A nanobody against a DUF2175 domain-containing protein

A glutamate on one of the target's helices lies amid a cluster of the starting nanobody's polar side chains. The target is a DUF2175 domain-containing protein from Thermoplasmata, possibly just one domain of it. All structures and binding outcomes here are computed, and none has been tested by experiment.

Target sequence: MEYKCYICKKAFRSGEKFTFTKEGSVHLDCFVSDKRLKIEENKIEKLRTLSLILDYELTYLVELLNIKPEDDESKEITRQKIKELEKASGETTKMIYEL

Starting nanobody: QVQLVESGGGLVQPGGSLRLSCVDSRSIIGTSVANWYRQAPGKERELVAALTISDRAFYADSVKGRFTISRDNAKNTVYLQMRDLKPEDTAVYYCNLFNRATPRFGPWGQGTQVTVSS

Folding the sequences together gives this model.
């Protein structure tokens, strides 16, 4: 259970997007590529769409984490938004995982 | 400077329960992936439980159904509730906060010893 991609077995570097499934942590690109090889042809457009959504969610999650609010009210607002976005990325991840 | 302090360990009989606490002096647990690790003598440190920023929990197979990870952001504390403890759970338990933006672990604390013996 190290924080390594369970597909390529490499640690995550700065700028790399990753998510969590019940199998562990995984690079976005590894996760999508692996799923692409396994799914039915009629689900390829859904995978493409969900992959783009997840890509945006993970990108924004990092941006939110970098805001660095200066007072307690702003810290709590930011924390709630980060939690909501990470939850959304988890839901998108699950939709991809279950294709 | 992050300072994590683990507590709540001790000696228990098989089948017993303990609740471990990890207090962080900074209020960053709400934006971190929280983790519990353990290390038994002669073994590598292993991840026991992880809690994502939105509180999705993941567990090692050896502890599923017996351990529960949680956090209280207001108290800057991460918990590990351990139930139905077994001798193989004997280890030093460590918490650690993972920053998923930089992606790296914070510093390790001293840990808290859990000993399960009859």
């Amino acid at each position: 259970m190290e924080y390594k991609c369970y597909i390529c077995k490499k640690a995550f570097r700065s700028g790399e997007k990753f998510t969590f499934t019940k199998e562990g942590s995984v690079h976005l690109d590894c996760f999508v590529s692996d799923k692409r090889l396994k799914i039915e042809e009629n689900k390829i457009e859904k995978l493409r769409t969900l992959s783009l959504i997840l890509d945006y969610e993970l990108t924004y999650l990092v941006e939110l984490l970098n805001i660095k609010p200066e007072d307690d009210e702003s810290k709590e607002i930011t924390r709630q938004k980060i939690k909501e976005l990470e939850k959304a990325s988890g839901e998108t991840t699950k939709m991809i995982y279950e294709l | 400077q992050v300072q994590l302090v683990e507590s709540g360990g001790g000696l228990v009989q098989p089948g017993g329960s303990l609740r471990l606490s990890c207090v962080d002096s900074r209020s960053i647990i709400g934006t971190s992936v929280a983790n519990w690790y353990r290390q038994a003598p002669g073994k590598e440190r292993e991840l026991v439980a992880a809690l994502t920023i939105s509180d999705r929990a993941f567990y090692a197979d050896s502890v599923k159904g017996r351990f529960t990870i949680s956090r209280d952001n207001a108290k800057n504390t991460v918990y590990l509730q351990m139930r139905d403890l077994k001798p193989e759970d004997t280890a030093v338990y460590y918490c650690n906060l993972f920053n998923r933006a930089t992606p790296r672990f914070g510093p390790w604390g001293q840990g808290t010893q859990v000993t399960v013996s009859s």

Residues are numbered sequentially along each chain, with no antibody scheme. The glutamate is target Glu86, which faces the binder's CDR2 loop. CDR1 and CDR3 meet target Tyr3, and CDR3 also reaches target Phe12, Phe18, Leu61 and Leu65. Mutations are always in the binder, and each mutant is compared with the parent sequence, the best design so far.

1. What is the predicted binding outcome of Thr52Glu + Arg56Glu? In CDR2, Thr52 rests on target Phe20 and hydrogen-bonds to Glu86, while Arg56 bonds to the Phe20 backbone and forms a salt bridge with Glu86. A large reduction. The mutant finds no reliable binding position, probably because the new negative charges repel the target's glutamate.

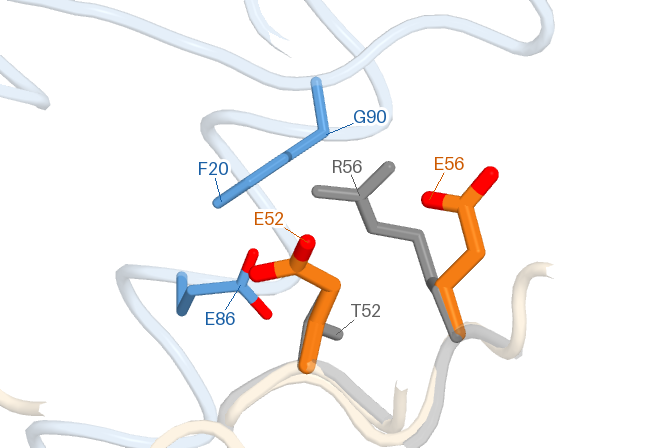
Thr52Glu + Arg56Glu laid onto the parent's pose near target Phe20 and Glu86, with old side chains gray, new ones orange and target residues blue. In every panel, a dashed line is a polar contact in that particular model; the discussion ignores those that don't recur across predictions.

2. Does Pro103Lys + Phe105Met raise, lower or preserve predicted binding? In CDR3, Pro103 lies against target Phe12, Arg13 and Phe18, and Phe105 against target Tyr3. It raises it, and this mutant becomes the parent sequence. Met105 still meets Tyr3. Lys103 keeps both phenylalanines and adds a hydrogen bond to the target's Glu16 backbone. Lysine may suit this spot because its hydrocarbon stem can cover rings while its tip reaches a carbonyl.

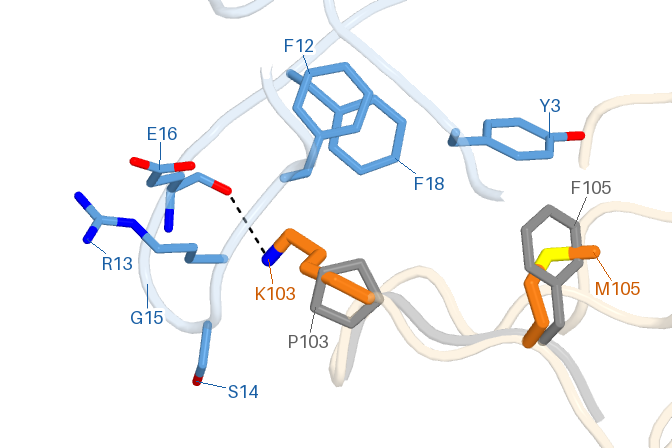
Pro103Lys + Phe105Met beside target Tyr3, Phe12, Glu16 and Phe18.

3. Is Arg56Asn + Lys103Ile predicted to strengthen or weaken binding? Arg56 holds target Glu86 and the Phe20 backbone, and Lys103 holds target Phe12, Phe18 and the Glu16 backbone. It is predicted to weaken it. Asn56 makes no lasting contact, and Ile103 packs well but has no side-chain donor for Glu16. Binder Arg100 picks up a salt bridge to Glu86, apparently too little compensation.

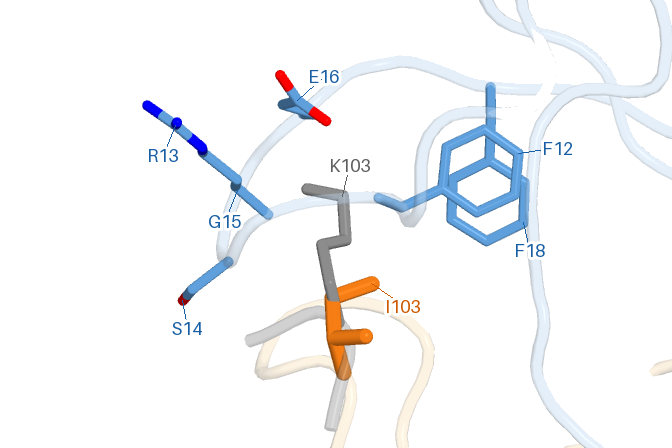
Lys103Ile near target Phe12, Arg13, Glu16 and Phe18.

4. Does Gly30Gln + Ser54Arg + Phe98Leu weaken or strengthen modelled binding? Gly30 in CDR1 grazes target Arg79. Ser54 in CDR2 hydrogen-bonds to target Glu86 through both backbone and side chain and touches Lys87. Phe98 in CDR3 sits on target Tyr3 and Phe18. It weakens it greatly, leaving no dependable pose. Arginine may be too bulky for serine's close fit, though the other mutations could also be responsible.

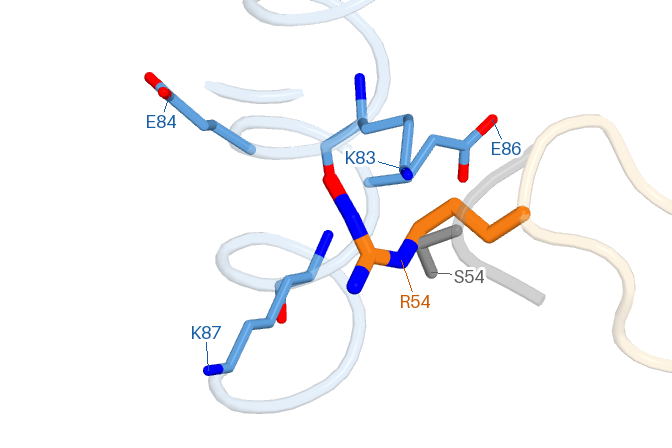
Ser54Arg beside target Lys83, Glu86 and Lys87.

5. Would Asp55Ser + Phe58Val + Phe98Tyr strengthen the predicted grip? Asp55 in CDR2 forms a salt bridge with target Lys83, nearby Phe58 leans on target Phe20, and Phe98 on target Tyr3 and Phe18. No, it weakens the grip sharply. Val58 and Tyr98 keep the same partners, but Ser55 loses touch with the target. The missing charge pair is the most visible explanation, although it is not isolated.

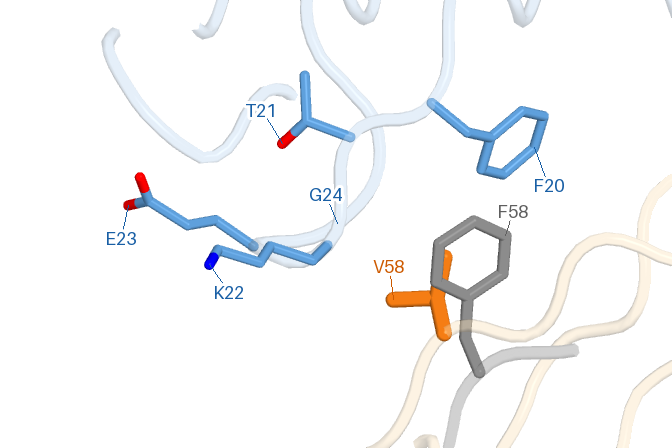
Phe58Val near target Phe20, Thr21 and Lys22.

6. What outcome is predicted for Val33Ile + Thr52Gly + Ser54Thr? Val33 in CDR1 touches target Tyr3 and Phe20. Thr52 also touches Phe20, and both it and Ser54 hydrogen-bond to target Glu86. A large reduction, with no convincing complex. Glycine removes a hydroxyl that binds Glu86, and the added methyl groups at 33 and 54 may crowd their neighbors.

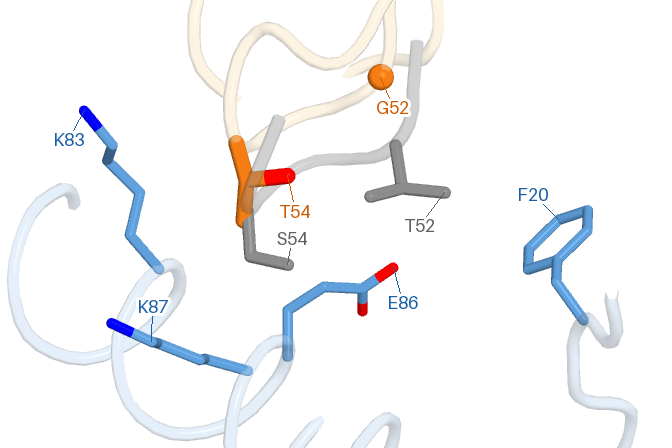
Thr52Gly + Ser54Thr beside target Phe20, Glu86 and Lys87.

7. Will Ser32His + Asn35Leu + Arg100Met raise, lower or preserve computed binding? In CDR1, Ser32 has no stable contact and Asn35 hydrogen-bonds to target Tyr3. Arg100 in CDR3 lies on target Phe18 and Leu61 and bonds to the Phe18 backbone. It raises it, giving a new parent sequence. His32 stays free, Leu35 packs against Tyr3, and Met100 keeps Phe18 and Leu61. Binder Leu47 now also meets Tyr3, Phe58 meets target Thr21, and Ile53 gains a backbone bond to target Glu86. Nonpolar side chains plausibly suit these oily surfaces well enough to outweigh the lost hydrogen bonds.

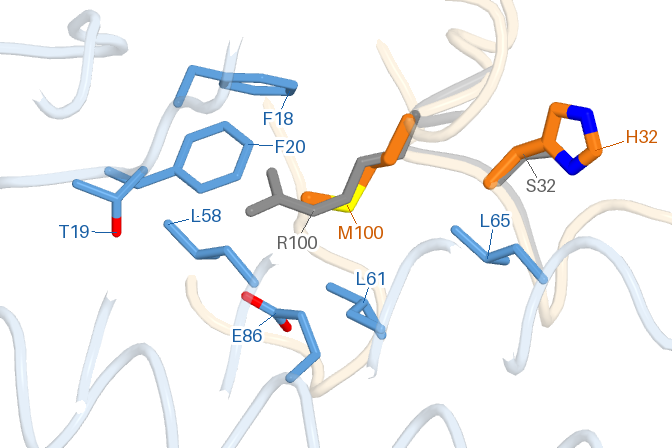
Ser32His + Arg100Met with target Phe18, Leu61 and Leu65.

8. Is the Phe58Gly + Phe98Trp mutant expected to bind more strongly or more weakly? Phe58 covers target Phe20, Thr21 and Lys22, and Phe98 covers target Tyr3 and Phe18. Much more weakly. Trp98 additionally reaches target Phe12, but Gly58 touches nothing steadily. CDR3 contacts rearrange, with Lys103 leaving target Phe12 and Arg13, and Arg56 loses its bridge to target Glu86. A gap at 58 and extra bulk at 98 may together unseat the binder.

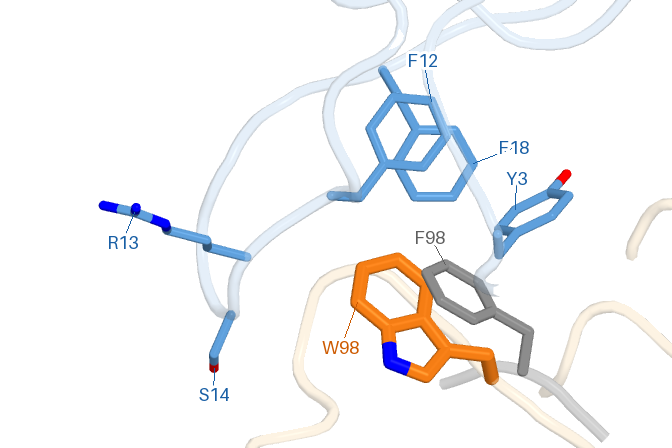
Phe98Trp among target Tyr3, Phe12 and Phe18.

9. Does Thr31Ser + Met100Phe + Lys103Arg weaken or strengthen predicted binding? Thr31 in CDR1 rests on target Arg79, Met100 on target Phe18 and Leu61, and Lys103 on target Phe12, Arg13 and Phe18, with its bond to Glu16. It weakens it. Arg103 reproduces lysine's contacts, and Phe100 spreads onto target Phe20, Val62 and Leu65. However, Ser31 only brushes Leu65, and Ile53 loses its backbone bond to target Glu86. Wider packing in CDR3 may come at the expense of the fit elsewhere.

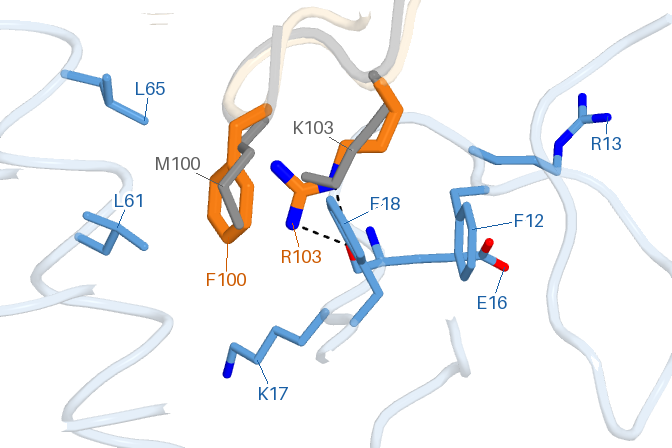
Met100Phe + Lys103Arg near target Phe12, Glu16, Phe18 and Leu61.

10. Would Ala50Ser + Phe58Leu + Gly106Ala tighten the modelled grip? Ala50 in CDR2 just reaches target Tyr3, Phe58 spans target Phe20, Thr21 and Lys22, and Gly106 in CDR3 makes no regular contact. Yes, it tightens it, and this mutant is the new parent sequence. Ser50 and Ala106 add no contacts. Leu58 lies on target Phe20, Lys22 and Gly24, while Phe98 gains target Phe12 and Met100 gains Phe20. Leucine may let the binder settle closer while still filling the space.

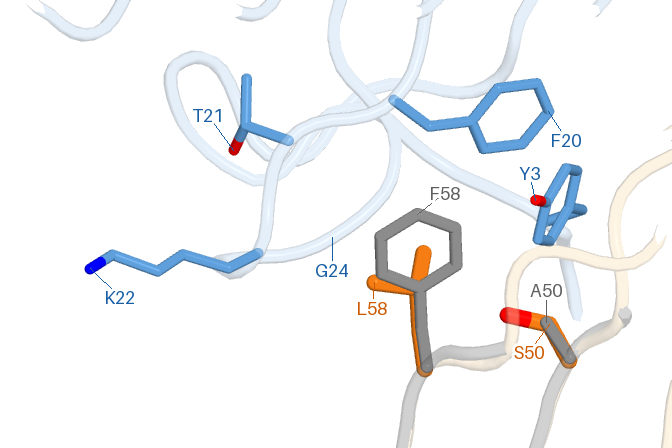
Ala50Ser + Phe58Leu beside target Tyr3, Phe20, Lys22 and Gly24.

11. What is the computed outcome of Thr31Pro + Ser50Val? Thr31 lightly touches target Leu65, Arg79 and Ile82, and Ser50 lightly touches target Tyr3. A large reduction. Pro31 loses contact and Val50 grazes target Phe20. Leu47 leaves Tyr3, and Ile53 loses its backbone bond to target Glu86, though some packing appears elsewhere. The mutated residues' faint contacts hardly explain such a drop, so altered loop shape or crowding may be involved.

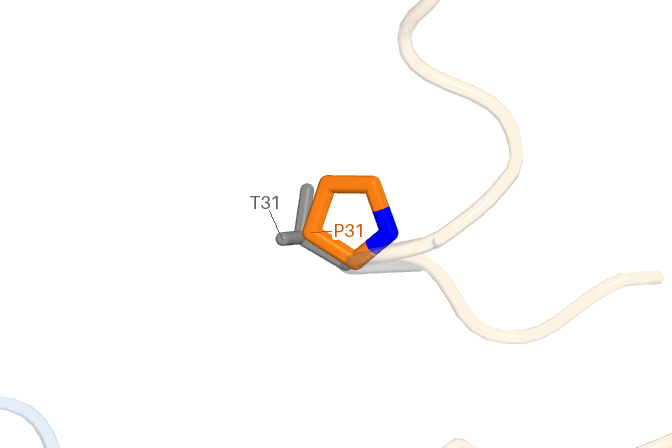
Thr31Pro with the old binder laid onto the new pose and no target residue close enough to draw.

12. Does Val33Ala + Ile53Ala + Arg56Gly raise, lower or preserve expected binding? Val33 touches target Phe20. Ile53 in CDR2 lies along target Ile82, Lys83 and Glu86 and bonds to Glu86 through its backbone, while Arg56 pairs with the same glutamate. It lowers it drastically, and no trustworthy pose remains. Shortening these side chains probably strips away both nonpolar packing and the salt bridge.

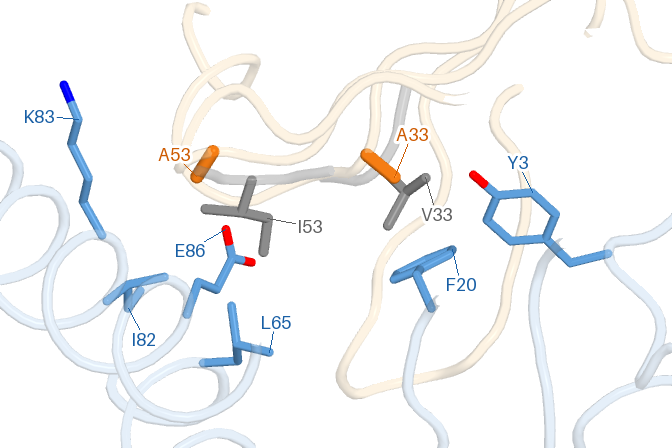
Val33Ala + Ile53Ala near target Phe20, Ile82, Lys83 and Glu86.

13. Is Leu35Asn + Leu58Phe, which restores the starting residues there, predicted to strengthen or weaken binding? Leu35 sits on target Tyr3, and Leu58 on target Phe20, Lys22 and Gly24. It is predicted to weaken it. Asn35 and Ser50 both hydrogen-bond to Tyr3, and Phe58 trades Gly24 for target Thr21. Meanwhile Leu47 leaves Tyr3, Phe98 leaves target Phe12, and Met100 leaves Phe20. This suggests that the packing the leucines support is worth more than those bonds, without showing which leucine matters more.

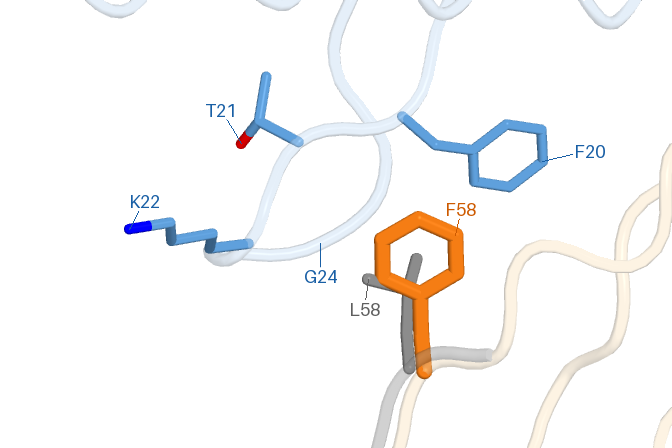
Leu58Phe beside target Phe20, Thr21, Lys22 and Gly24.

14. Does Ser54Tyr + Arg56Ile + Leu58Phe weaken or strengthen computed binding? Ser54 and Arg56 both bond to target Glu86, and Leu58 meets target Phe20, Lys22 and Gly24. It weakens it severely, and the binder has no well-defined placement. Isoleucine cannot pair with a carboxylate, and tyrosine probably overfills the space where serine fits.

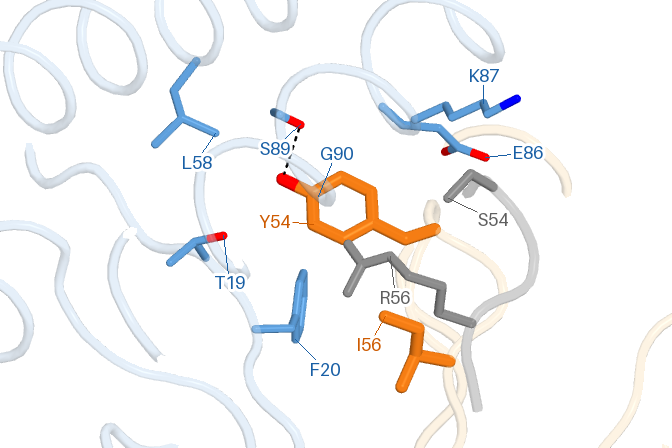
Ser54Tyr + Arg56Ile near target Phe20, Glu86, Lys87 and Gly90.

15. Would Leu35Phe + Ser50Phe + Ile53Val strengthen the predicted hold? Leu35 presses on target Tyr3 and Ser50 skims it, while Ile53 runs along target Ile82, Lys83 and Glu86. No, it loosens the hold considerably. Both new rings meet Tyr3, and Phe50 also reaches target Phe20 and Gly24. Val53 keeps only Glu86, without the backbone bond, and Asp55 loses its bridge to Lys83. The rings may wedge CDR2 out of position just as the shorter valine gives up packing.

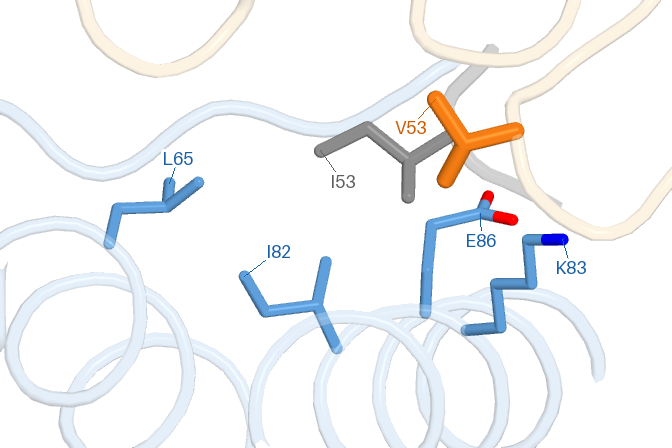
Ile53Val beside target Ile82, Lys83 and Glu86.

16. What is the modelled outcome of Ile53Ser + Ser54Gly + Leu58Phe? Ile53 and Ser54 together cover target Ile82, Lys83, Glu86 and Lys87, each bonding to Glu86, and Leu58 covers target Phe20, Lys22 and Gly24. A reduction. Ser53 only brushes the helix, and Gly54 retains just its backbone bond. Phe58 again swaps Gly24 for target Thr21, and Met100 leaves Phe20. Small residues at 53 and 54 seem to allow docking but hold the helix less well.

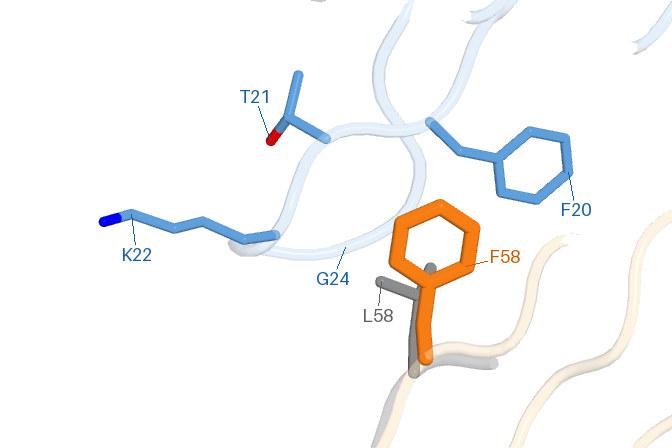
Leu58Phe against target Phe20, Thr21, Lys22 and Gly24.

17. Will Ser54Thr + Leu58Val + Phe98Tyr raise, lower or preserve predicted binding? Ser54 bonds to target Glu86 through backbone and side chain, Leu58 touches target Phe20, Lys22 and Gly24, and Phe98 touches target Tyr3, Phe12 and Phe18. It lowers it greatly. Thr54 keeps only the side-chain bond, Val58 misses Phe20, and Tyr98 misses Phe12. Ile53 also loses its backbone bond, and Asp55 its bridge to target Lys83. Conservative swaps can apparently add up to a poor fit.

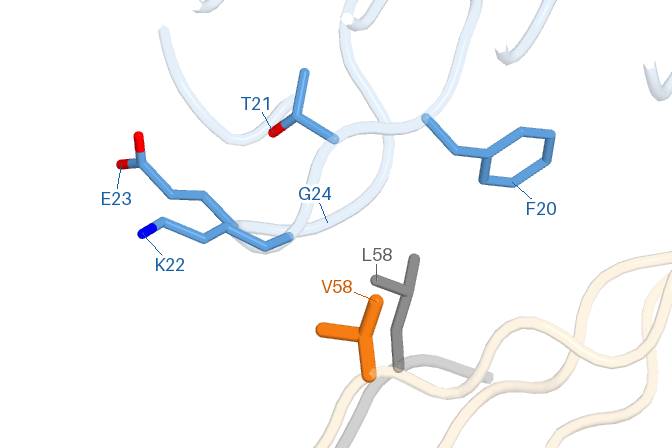
Leu58Val near target Phe20, Lys22 and Gly24.

The best design is mutant 10, which carries Ser32His + Asn35Leu + Ala50Ser + Phe58Leu + Arg100Met + Pro103Lys + Phe105Met + Gly106Ala. It is predicted to bind far better than the start, and its interface is modelled with confidence.

Final sequence: QVQLVESGGGLVQPGGSLRLSCVDSRSIIGTHVALWYRQAPGKERELVASLTISDRALYADSVKGRFTISRDNAKNTVYLQMRDLKPEDTAVYYCNLFNMATKRMAPWGQGTQVTVSS

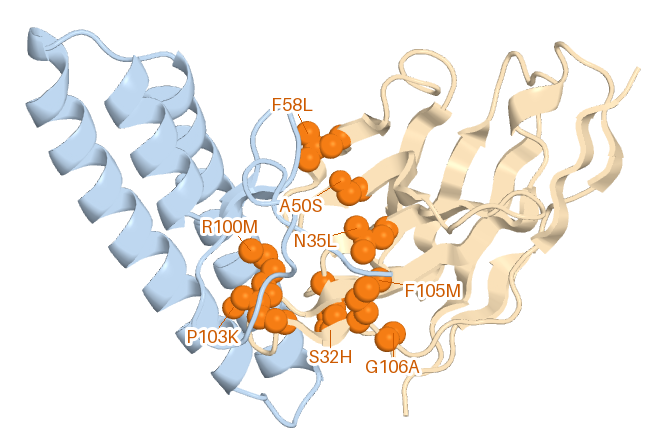
The whole final complex, with the target pale blue, the binder pale orange and side chains that differ from the start as orange spheres.

Because mutations came in groups, preferences at single positions are inferences. At the target's Glu86 helix, the predictions favor the original CDR2 residues: small hydroxyl side chains at Thr52 and Ser54, nonpolar Ile53 along the helix, Asp55 opposite target Lys83, and Arg56 opposite Glu86. Every mutant that alters any of these fares worse.

On the target's aromatic surface, the predictions favor moderately sized nonpolar side chains: Leu35 on Tyr3, Val33 and Leu58 on Phe20, and Met100 across Phe18, Phe20 and Leu61. Phe98 supplies a plain ring among target Tyr3, Phe12 and Phe18, and Lys103 combines packing with a bond to the target's Glu16 backbone. The predictions argue against negative charge at 52 and 56, bulk at 50 and 54, shorter side chains at 53 and 58, and larger rings added merely to gain contacts.